# Editing a minibinder against a carboxymuconolactone decarboxylase-like protein

The target is a bacterial carboxymuconolactone decarboxylase-like domain-containing protein.

Target sequence: MKETLPEHFQDLVRKYPEVWEAHQKLSEACAQAGPLDRKTRELIKVGISGAANQITALQRHAVMAVQAGATEEEVYQTILLLITTVGFPRASAALQWAQNALTTG

Starting binder sequence: GLSIREKFIRTEKLKERLKRLAEQGDADSRELLYIIRMGNDNDGEDGIALQAVRAVERVSPNFLSLSDDELKAAVRRALQ

Folding the sequences together gives this model.
Amino acid sequence: MKETLPEHFQDLVRKYPEVWEAHQKLSEACAQAGPLDRKTRELIKVGISGAANQITALQRHAVMAVQAGATEEEVYQTILLLITTVGFPRASAALQWAQNALTTG
Amino acid sequence: GLSIREKFIRTEKLKERLKRLAEQGDADSRELLYIIRMGNDNDGEDGIALQAVRAVERVSPNFLSLSDDELKAAVRRALQ
Repeated sequence: MKETLPEHFQDLVRKYPEVWEAHQKLSEACAQAGPLDRKTRELIKVGISGAANQITALQRHAVMAVQAGATEEEVYQTILLLITTVGFPRASAALQWAQNALTTG
Repeated sequence: GLSIREKFIRTEKLKERLKRLAEQGDADSRELLYIIRMGNDNDGEDGIALQAVRAVERVSPNFLSLSDDELKAAVRRALQ
């Protein structure tokens, strides 16, 4: 057995390939259903991930937003919108997580 | 090590390569793509996407520089 590969997920993909194919197609359809560009979609997902308290997803979407042309300031502004929607403690944590992900080296 | 930013960028570049190979019919690339996406899209599983990337990296540390044929071979080995 491979020690570094997630065997549980490998088994699920092999057992239910049509489920995961459908999941992939749904993800693509959602991304392409309207006019939002990749930068905007990634910034929205920063907000969603921050509100859902999902550290890894927030960090990934923050990095991907910058790769798609967002400024770091735009990432931070997206997170500031959480203050009046889900509360300052959640937004403050999300700011720190984003800062950690965007820091080089 | 790689920074957090660099790890996510490498993962996304690998996903882009795997997607194209899967669209061309490579079953191993499709399987690995789905594992990485399952980890990324479900977010509650720490490091699953990174573990999958490391499995390829163990076979070929410079995997982003591989040709399509070489990458398919590396992915096949990583899944076995």

All structures here, and every gain, loss or neutral effect, are computational estimates rather than measurements.

## Step 1: I9S/E12D/I35V

Binder Ile9 touches target Val63 and Gln67, binder Glu12 target Met64, and binder Ile35 target Phe9, Gln10 and Val13. Does I9S/E12D/I35V bind more or less avidly than the reference, meaning the best design so far?

Prediction: Less avidly, so the starting design stays. Positions 9 and 12 lose steady contact, and binder Val35 keeps only target Val13. The shorter side chains probably lack reach.

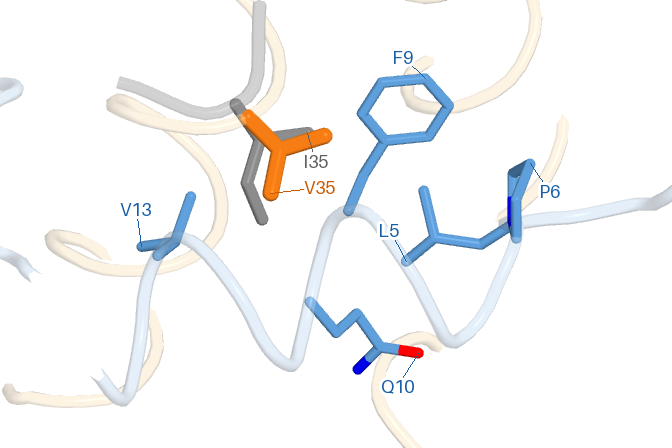
I35V near target Phe9, Gln10 and Val13, with the old side chain gray, the new one orange and target residues blue. The close-ups each come from a single predicted structure, whose polar contacts are dashed; only those that persist from model to model count as bonds in the text.

## Step 2: M38F/Q51A

Binder Met38 lies against target Phe9 and Trp20, and binder Gln51 against target Pro6. Is M38F/Q51A beneficial, detrimental or neutral?

Prediction: Beneficial, and both edits enter the reference. Binder Phe38 keeps both aromatic partners, while Ala51 only grazes the target's N-terminus. A ring may fit this aromatic patch better than flexible methionine, though neither edit is tested alone.

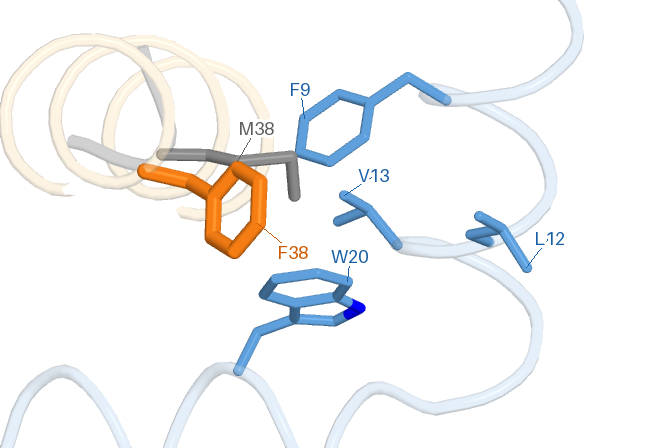
M38F beside target Phe9, Leu12, Val13 and Trp20.

## Step 3: I4L/D46N/A55F

Binder Ile4 touches target Ala101, while binder Asp46 and Ala55 have no steady partners. How does I4L/D46N/A55F compare with the reference?

Prediction: It probably underperforms and is dropped. Binder Leu4 keeps its partner and Phe55 reaches target Glu3, Thr4 and Leu5, but binder Arg37 loses a salt bridge to target Glu28. The added packing may not repay losses elsewhere.

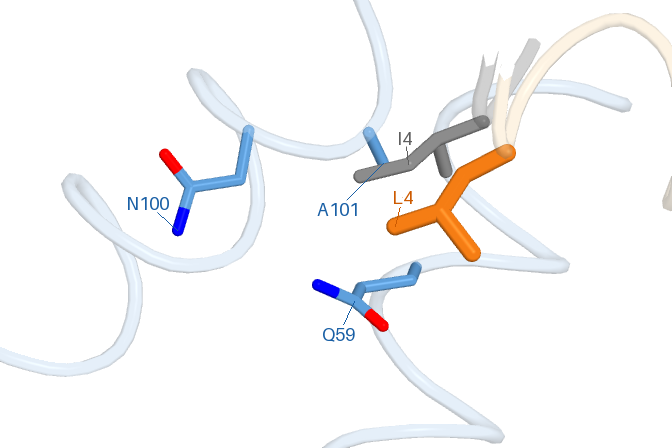
I4L near target Gln59, Asn100 and Ala101.

## Step 4: E31W/I35F/A51D/R58V

Binder Glu31 and Arg58 form salt bridges with target Arg14 and Glu3, respectively. Binder Ile35 touches target Leu5 and Phe9, and binder Ala51 makes only glancing contact. Is E31W/I35F/A51D/R58V affinity-enhancing, affinity-reducing or neutral?

Prediction: Strongly affinity-reducing, so the reference stands. Both new rings touch more target residues, but both salt bridges disappear. Hydrophobic bulk seems a poor substitute for those charge pairs.

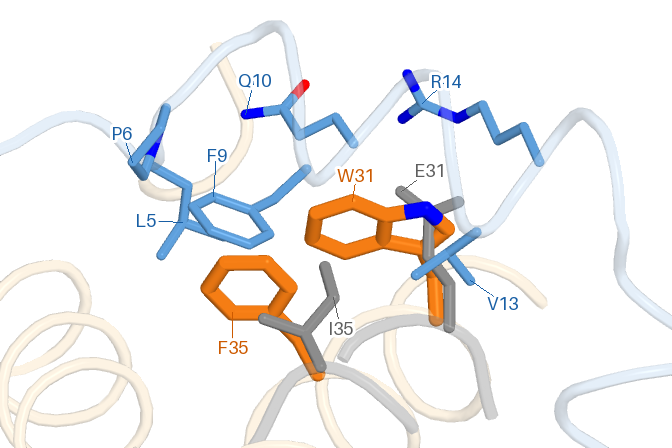
I35F and E31W near target Leu5, Phe9, Gln10 and Arg14.

## Step 5: K7R/F8L/Y34R

Binder Lys7 has no steady partner, while Phe8 rests on target Thr56, Gln59, Arg60 and Val63. Binder Tyr34 covers target Val13, Trp20, Glu21 and Gln24. What does K7R/F8L/Y34R do to the interaction?

Prediction: It loosens the interaction and is not kept. Binder Leu8 loses target Thr56, and binder Arg34 pairs with target Glu21 but leaves Gln24. Reduced packing at position 8 may contribute.

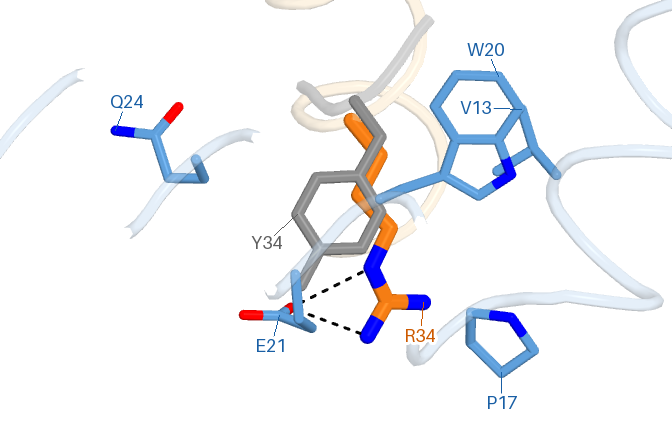
Y34R beside target Val13, Trp20, Glu21 and Gln24.

## Step 6: I4A/Y34R/R37E/N40E

Binder Ile4 touches target Ala101, and binder Tyr34 the patch around target Trp20. Binder Arg37 engages target Gln24 and Glu28, and binder Asn40 target Arg60. Does I4A/Y34R/R37E/N40E bind more or less avidly?

Prediction: Less avidly, leaving the reference unchanged. Binder Ala4 loses contact, and Glu37 keeps the hydrogen bond to target Gln24 but cannot pair with the acidic Glu28. These losses plausibly outweigh binder Arg34's salt bridge to target Glu21.

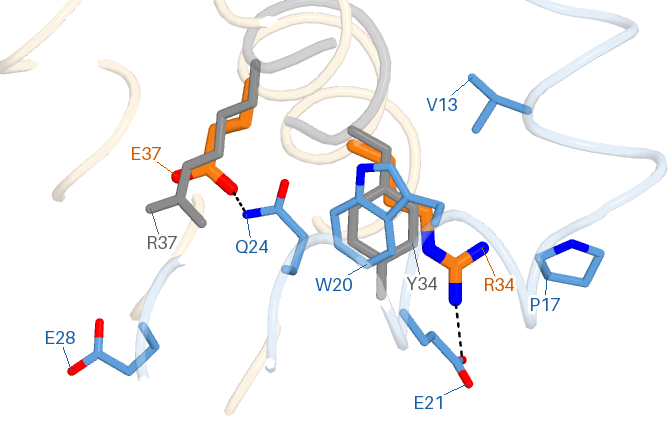
Y34R and R37E near target Trp20, Glu21, Gln24 and Glu28.

## Step 7: R37Q/N40Q/D46A/G47E

Binder Arg37 engages target Gln24 and Glu28, and binder Asn40 makes a backbone hydrogen bond to target Arg60. Binder Asp46 and Gly47, early in helix 3, lack steady partners. Which label fits R37Q/N40Q/D46A/G47E: beneficial, detrimental or neutral?

Prediction: Beneficial, and all four edits carry forward. Binder Ala46 settles against target Thr56 and Ala57, while binder Glu47 and Gln40 hydrogen-bond to target Thr56 and Arg60, respectively. This new foothold probably outweighs the salt bridge lost at position 37.

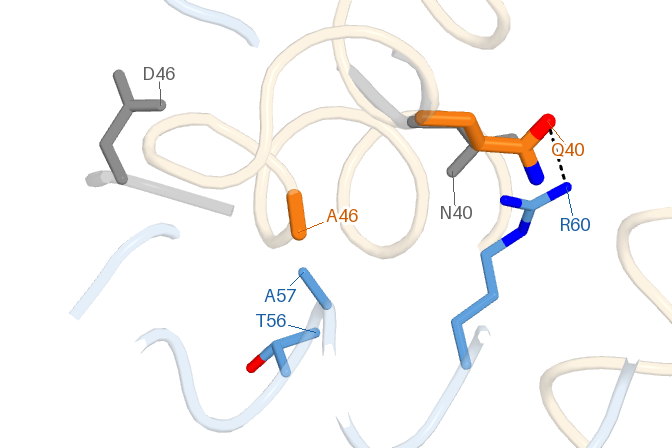
D46A and N40Q near target Thr56, Ala57 and Arg60, with the old binder laid onto the new pose.

## Step 8: Y34R/F38L/A46D/A51Q

Binder Tyr34 and Phe38 share target Trp20, binder Ala46 meets target Thr56 and Ala57, and binder Ala51 skims target Lys2 and Leu5. How does Y34R/F38L/A46D/A51Q fare against the reference?

Prediction: It probably underperforms and is set aside. Binder Arg34 and Asp46 gain salt bridges to target Glu21 and Arg60, but binder Glu12 loses its own to that arginine. Losing the ring at position 38 may also matter.

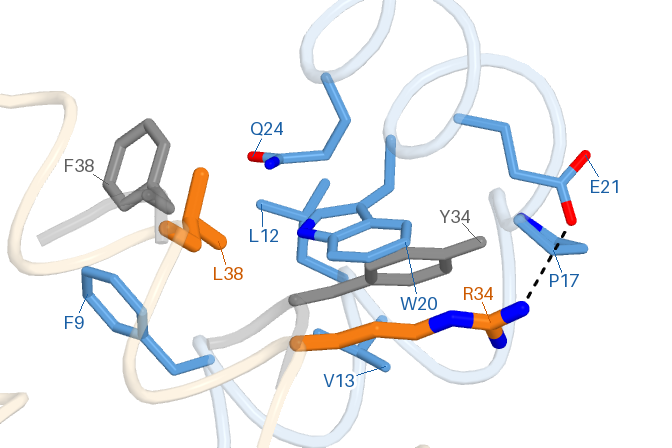
Y34R and F38L near target Phe9, Leu12, Trp20 and Glu21.

## Step 9: F38L/E47G/A51Q

Binder Phe38 touches target Phe9 and Trp20, binder Glu47 hydrogen-bonds to target Thr56, and binder Ala51 hardly makes contact. Does F38L/E47G/A51Q enhance affinity, reduce it or leave it alone?

Prediction: It reduces affinity, so the reference stays. Binder Leu38 keeps both aromatic partners, but Gly47 has no side chain to offer target Thr56. That missing hydrogen bond is one likely cost.

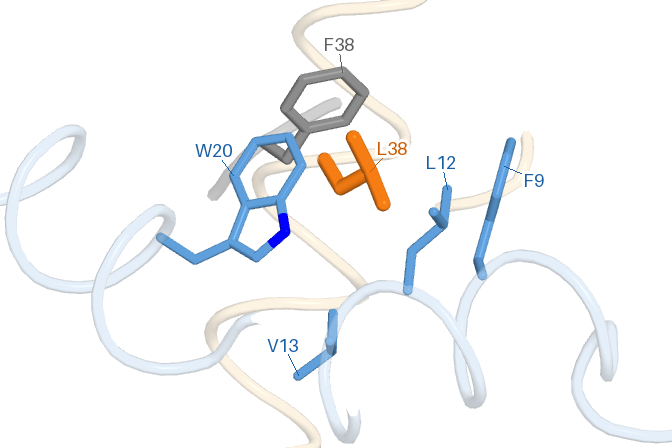
F38L beside target Phe9, Leu12, Val13 and Trp20.

## Step 10: L32F/Q37E

In binder helix 2, Leu32 has no steady partner and Gln37 leans on target Gln24. What happens to the interaction with L32F/Q37E?

Prediction: It loosens greatly, and the edits are discarded. Binder Phe32 reaches target Leu5, binder Glu37 hydrogen-bonds to target Gln24, and binder Asp43 changes partners. These contacts do not readily explain so large a drop, though an acid near target Glu28 could be unfavorable.

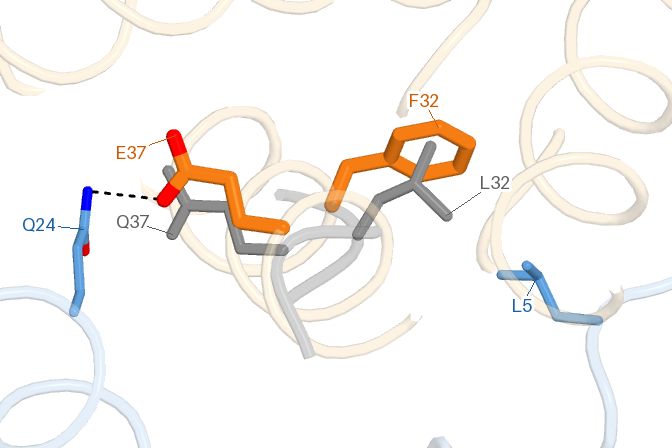
Q37E and L32F with target Leu5 and Gln24.

## Step 11: Y34R/Q37R/Q40E/A46E

Binder Tyr34 covers target Val13, Pro17, Trp20 and Glu21. Binder Gln37, Gln40 and Ala46 meet target Gln24, Arg60 and the Thr56–Ala57 pair, respectively. Is Y34R/Q37R/Q40E/A46E a more or less avid binder?

Prediction: Less avid, and it is not adopted. New salt bridges form, but the pose shifts, parting binder Glu31 from target Arg14, and binder Glu46 misses target Ala57. Four new charges may be hard to accommodate in the earlier pose.

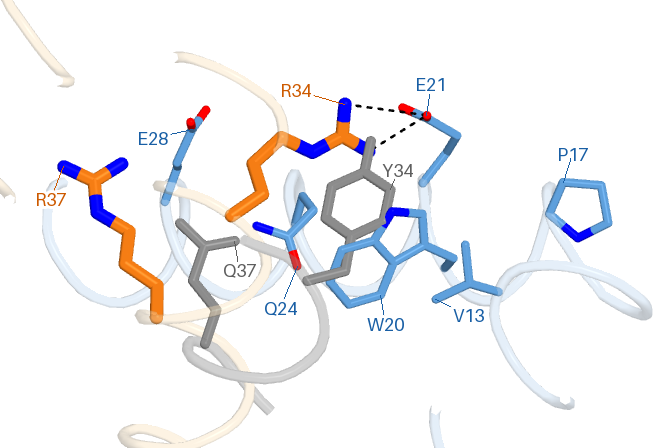
Y34R and Q37R near target Trp20, Glu21, Gln24 and Glu28.

## Step 12: Y34R/F38L/E47G/A51Q

Binder Tyr34 and Phe38 both touch target Trp20, binder Glu47 bonds to target Thr56, and binder Ala51 brushes the target's N-terminus. Is Y34R/F38L/E47G/A51Q beneficial, detrimental or neutral?

Prediction: Detrimental, so the reference holds. Binder Arg34 pairs with target Glu21 and binder Gln51 rests on target Pro6, but position 47 again loses its hydrogen bond. Adding Y34R does not rescue the edits of step 9.

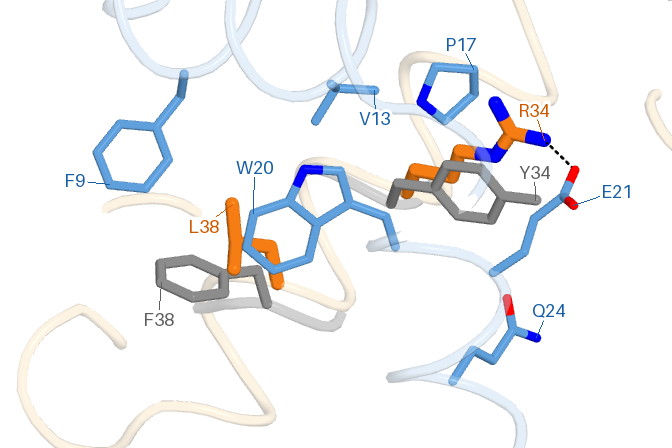
Y34R and F38L near target Phe9, Val13, Trp20 and Glu21.

## Step 13: I9L/E47S/L79Y

Binder Ile9 touches target Gln67, and binder Glu47 bonds to target Thr56. Binder Leu79 makes backbone hydrogen bonds to target Gln10 and Arg14. How does I9L/E47S/L79Y measure up?

Prediction: It probably underperforms the reference and is dropped. Binder Leu9 adds target Val63, but binder Ser47 and Tyr79 only graze their partners. The lost hydrogen bonds are the likeliest cause.

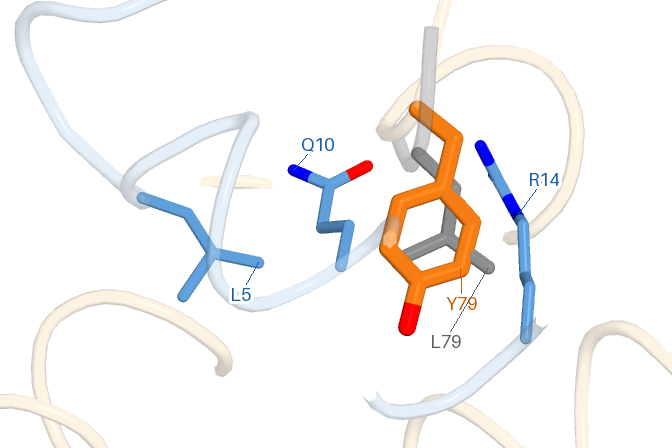
L79Y near target Leu5, Gln10 and Arg14.

## Step 14: R5S/A51N/A52Y

Binder Arg5 touches target Val63, pairs with Glu72 and hydrogen-bonds to the Leu102 backbone. Binder Ala51 and Ala52 both skim target Leu5. Is R5S/A51N/A52Y affinity-enhancing, affinity-reducing or neutral?

Prediction: About neutral, and the reference is retained. Binder Ser5 keeps only target Val63, while binder Tyr52 packs against and hydrogen-bonds to target Pro6 and Gln10. The gain at one site may offset the loss at the other.

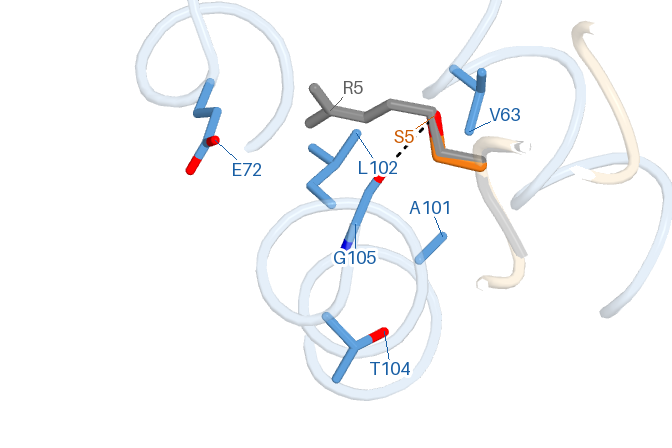
R5S near target Val63, Glu72 and Leu102.

## Step 15: Y34R/G44A/A55M

Binder Tyr34 covers target Val13, Pro17, Trp20 and Glu21. Binder Gly44, in a loop, brushes target Gln54, and binder Ala55 has no steady partner. What does Y34R/G44A/A55M do to the interaction?

Prediction: It tightens the interaction and becomes the reference. Binder Arg34 keeps only target Val13, and binder Ala44 and Met55 make marginal contact. The gains lie elsewhere: binder Phe38, Asp41 and Asp43 pick up target His23, Ser27 and Lys45, respectively. Alanine may steady the loop, but no edit is isolated.

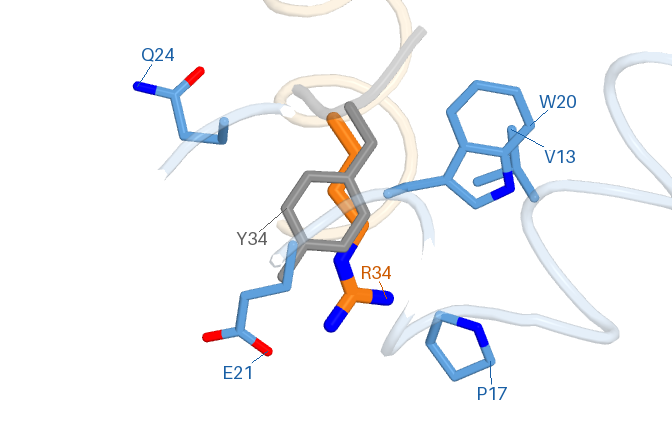
Y34R beside target Val13, Pro17, Trp20 and Glu21.

## Step 16: E31Y/D41H

Binder Glu31 forms a salt bridge with target Arg14, and binder Asp41 hydrogen-bonds to target Ser27. Does E31Y/D41H bind more or less avidly?

Prediction: Far less avidly, so neither edit is kept. Binder Tyr31 hydrogen-bonds to target Gln10 but forfeits the salt bridge, and binder His41 merely grazes target His23. One or both acids probably help anchor helix 2.

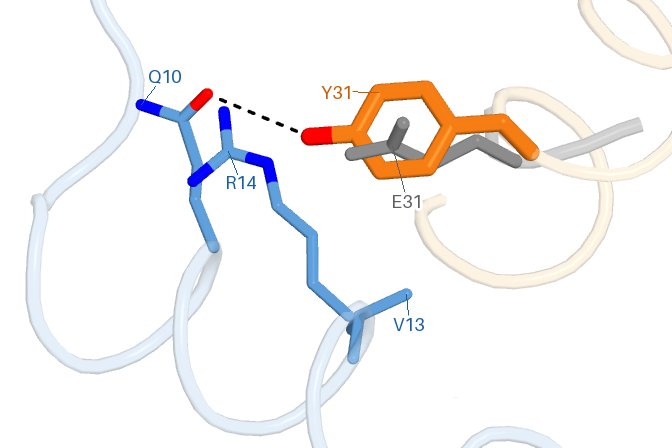
E31Y beside target Gln10, Val13 and Arg14.

## Step 17: L14I/Q40E/A44G

Binder Leu14 has no steady partner, Gln40 hydrogen-bonds to target Arg60, and binder Ala44 brushes target Gln54. Would you call L14I/Q40E/A44G beneficial, detrimental or neutral?

Prediction: Strongly detrimental, and the reference stays. Binder Glu40 gains a salt bridge to target Arg60, yet binder Glu31 and Arg34 let go of target Arg14 and Val13. A looser loop or altered packing within the binder might unseat helix 2, but the local contacts leave the cause open.

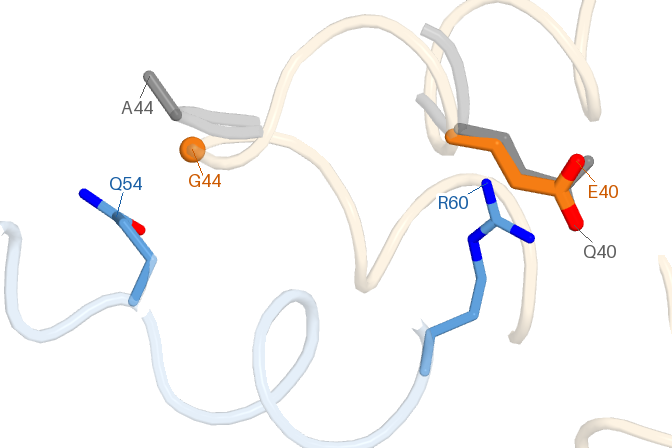
Q40E and A44G near target Gln54 and Arg60.

## Step 18: E12D/F38Q

Binder Glu12 pairs with target Arg60 and touches Met64, while binder Phe38 lies against target Phe9, Trp20 and His23. How does E12D/F38Q compare with the reference?

Prediction: It probably underperforms and is not kept. Binder Asp12 loses the salt bridge, and Gln38 retains only target Trp20. Aspartate seems too short, and glutamine too polar for the aromatic patch.

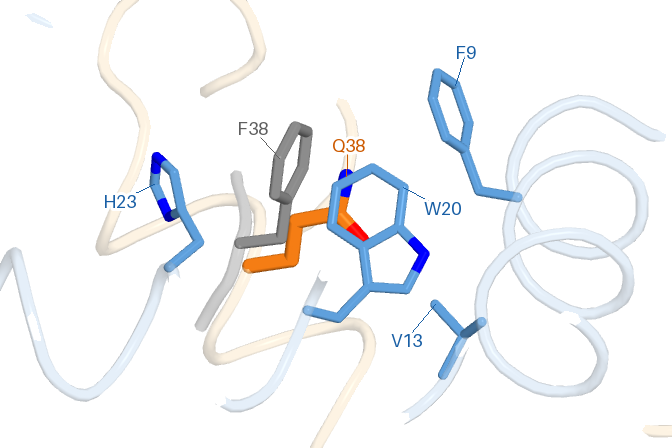
F38Q beside target Phe9, Val13, Trp20 and His23.

## Which design comes out best?

The design from step 15 is predicted to be far better than the start, and its interface is modelled with confidence. It carries Y34R/R37Q/M38F/N40Q/G44A/D46A/G47E/Q51A/A55M.

Final binder sequence: GLSIREKFIRTEKLKERLKRLAEQGDADSRELLRIIQFGQDNDAEAEIALAAVRMVERVSPNFLSLSDDELKAAVRRALQ

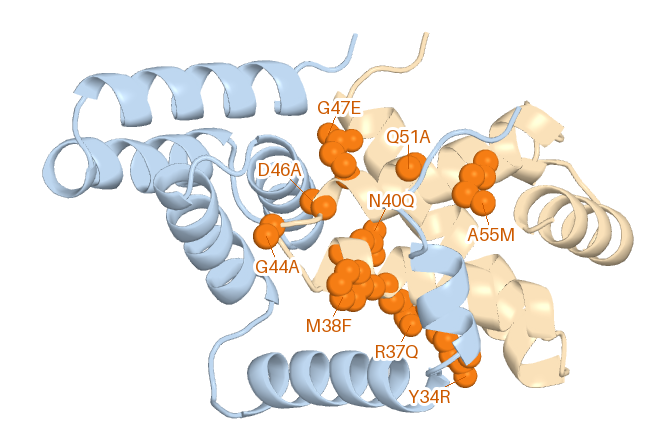
The whole final complex, with the target pale blue, the binder pale orange and side chains that differ from the start as orange spheres.

## What does this target want from a binder?

Because edits always come in groups, each preference is an inference. In binder helix 2, the predictions favor an aromatic ring at position 38 against target Phe9, Trp20 and His23, with isoleucine nearby at 35. They also favor acids at 31 and 41 for target Arg14 and Ser27, and glutamine at 40 for target Arg60.

In the following loop and helix 3, they favor alanines at binder positions 44 and 46, and glutamate at 47 to reach target Thr56. Binder Asp43 engages target Lys45 and His61, and farther along the binder's Leu79 backbone holds target Gln10 and Arg14.

In helix 1, the favored designs keep binder Ile4, Phe8 and Ile9 for packing, and Glu12 for its reach to target Arg60 and Met64. Binder Arg5 pairs with target Glu72, though contacts elsewhere may make up for its loss.

The predictions generally disfavor shortening these contact residues, replacing binder Glu31 with an aromatic, or placing glutamate at 37 or 40. A new salt bridge is no guarantee of improvement: binder Arg34 pairs with target Glu21 in several losing variants, yet makes no such bridge in the best design.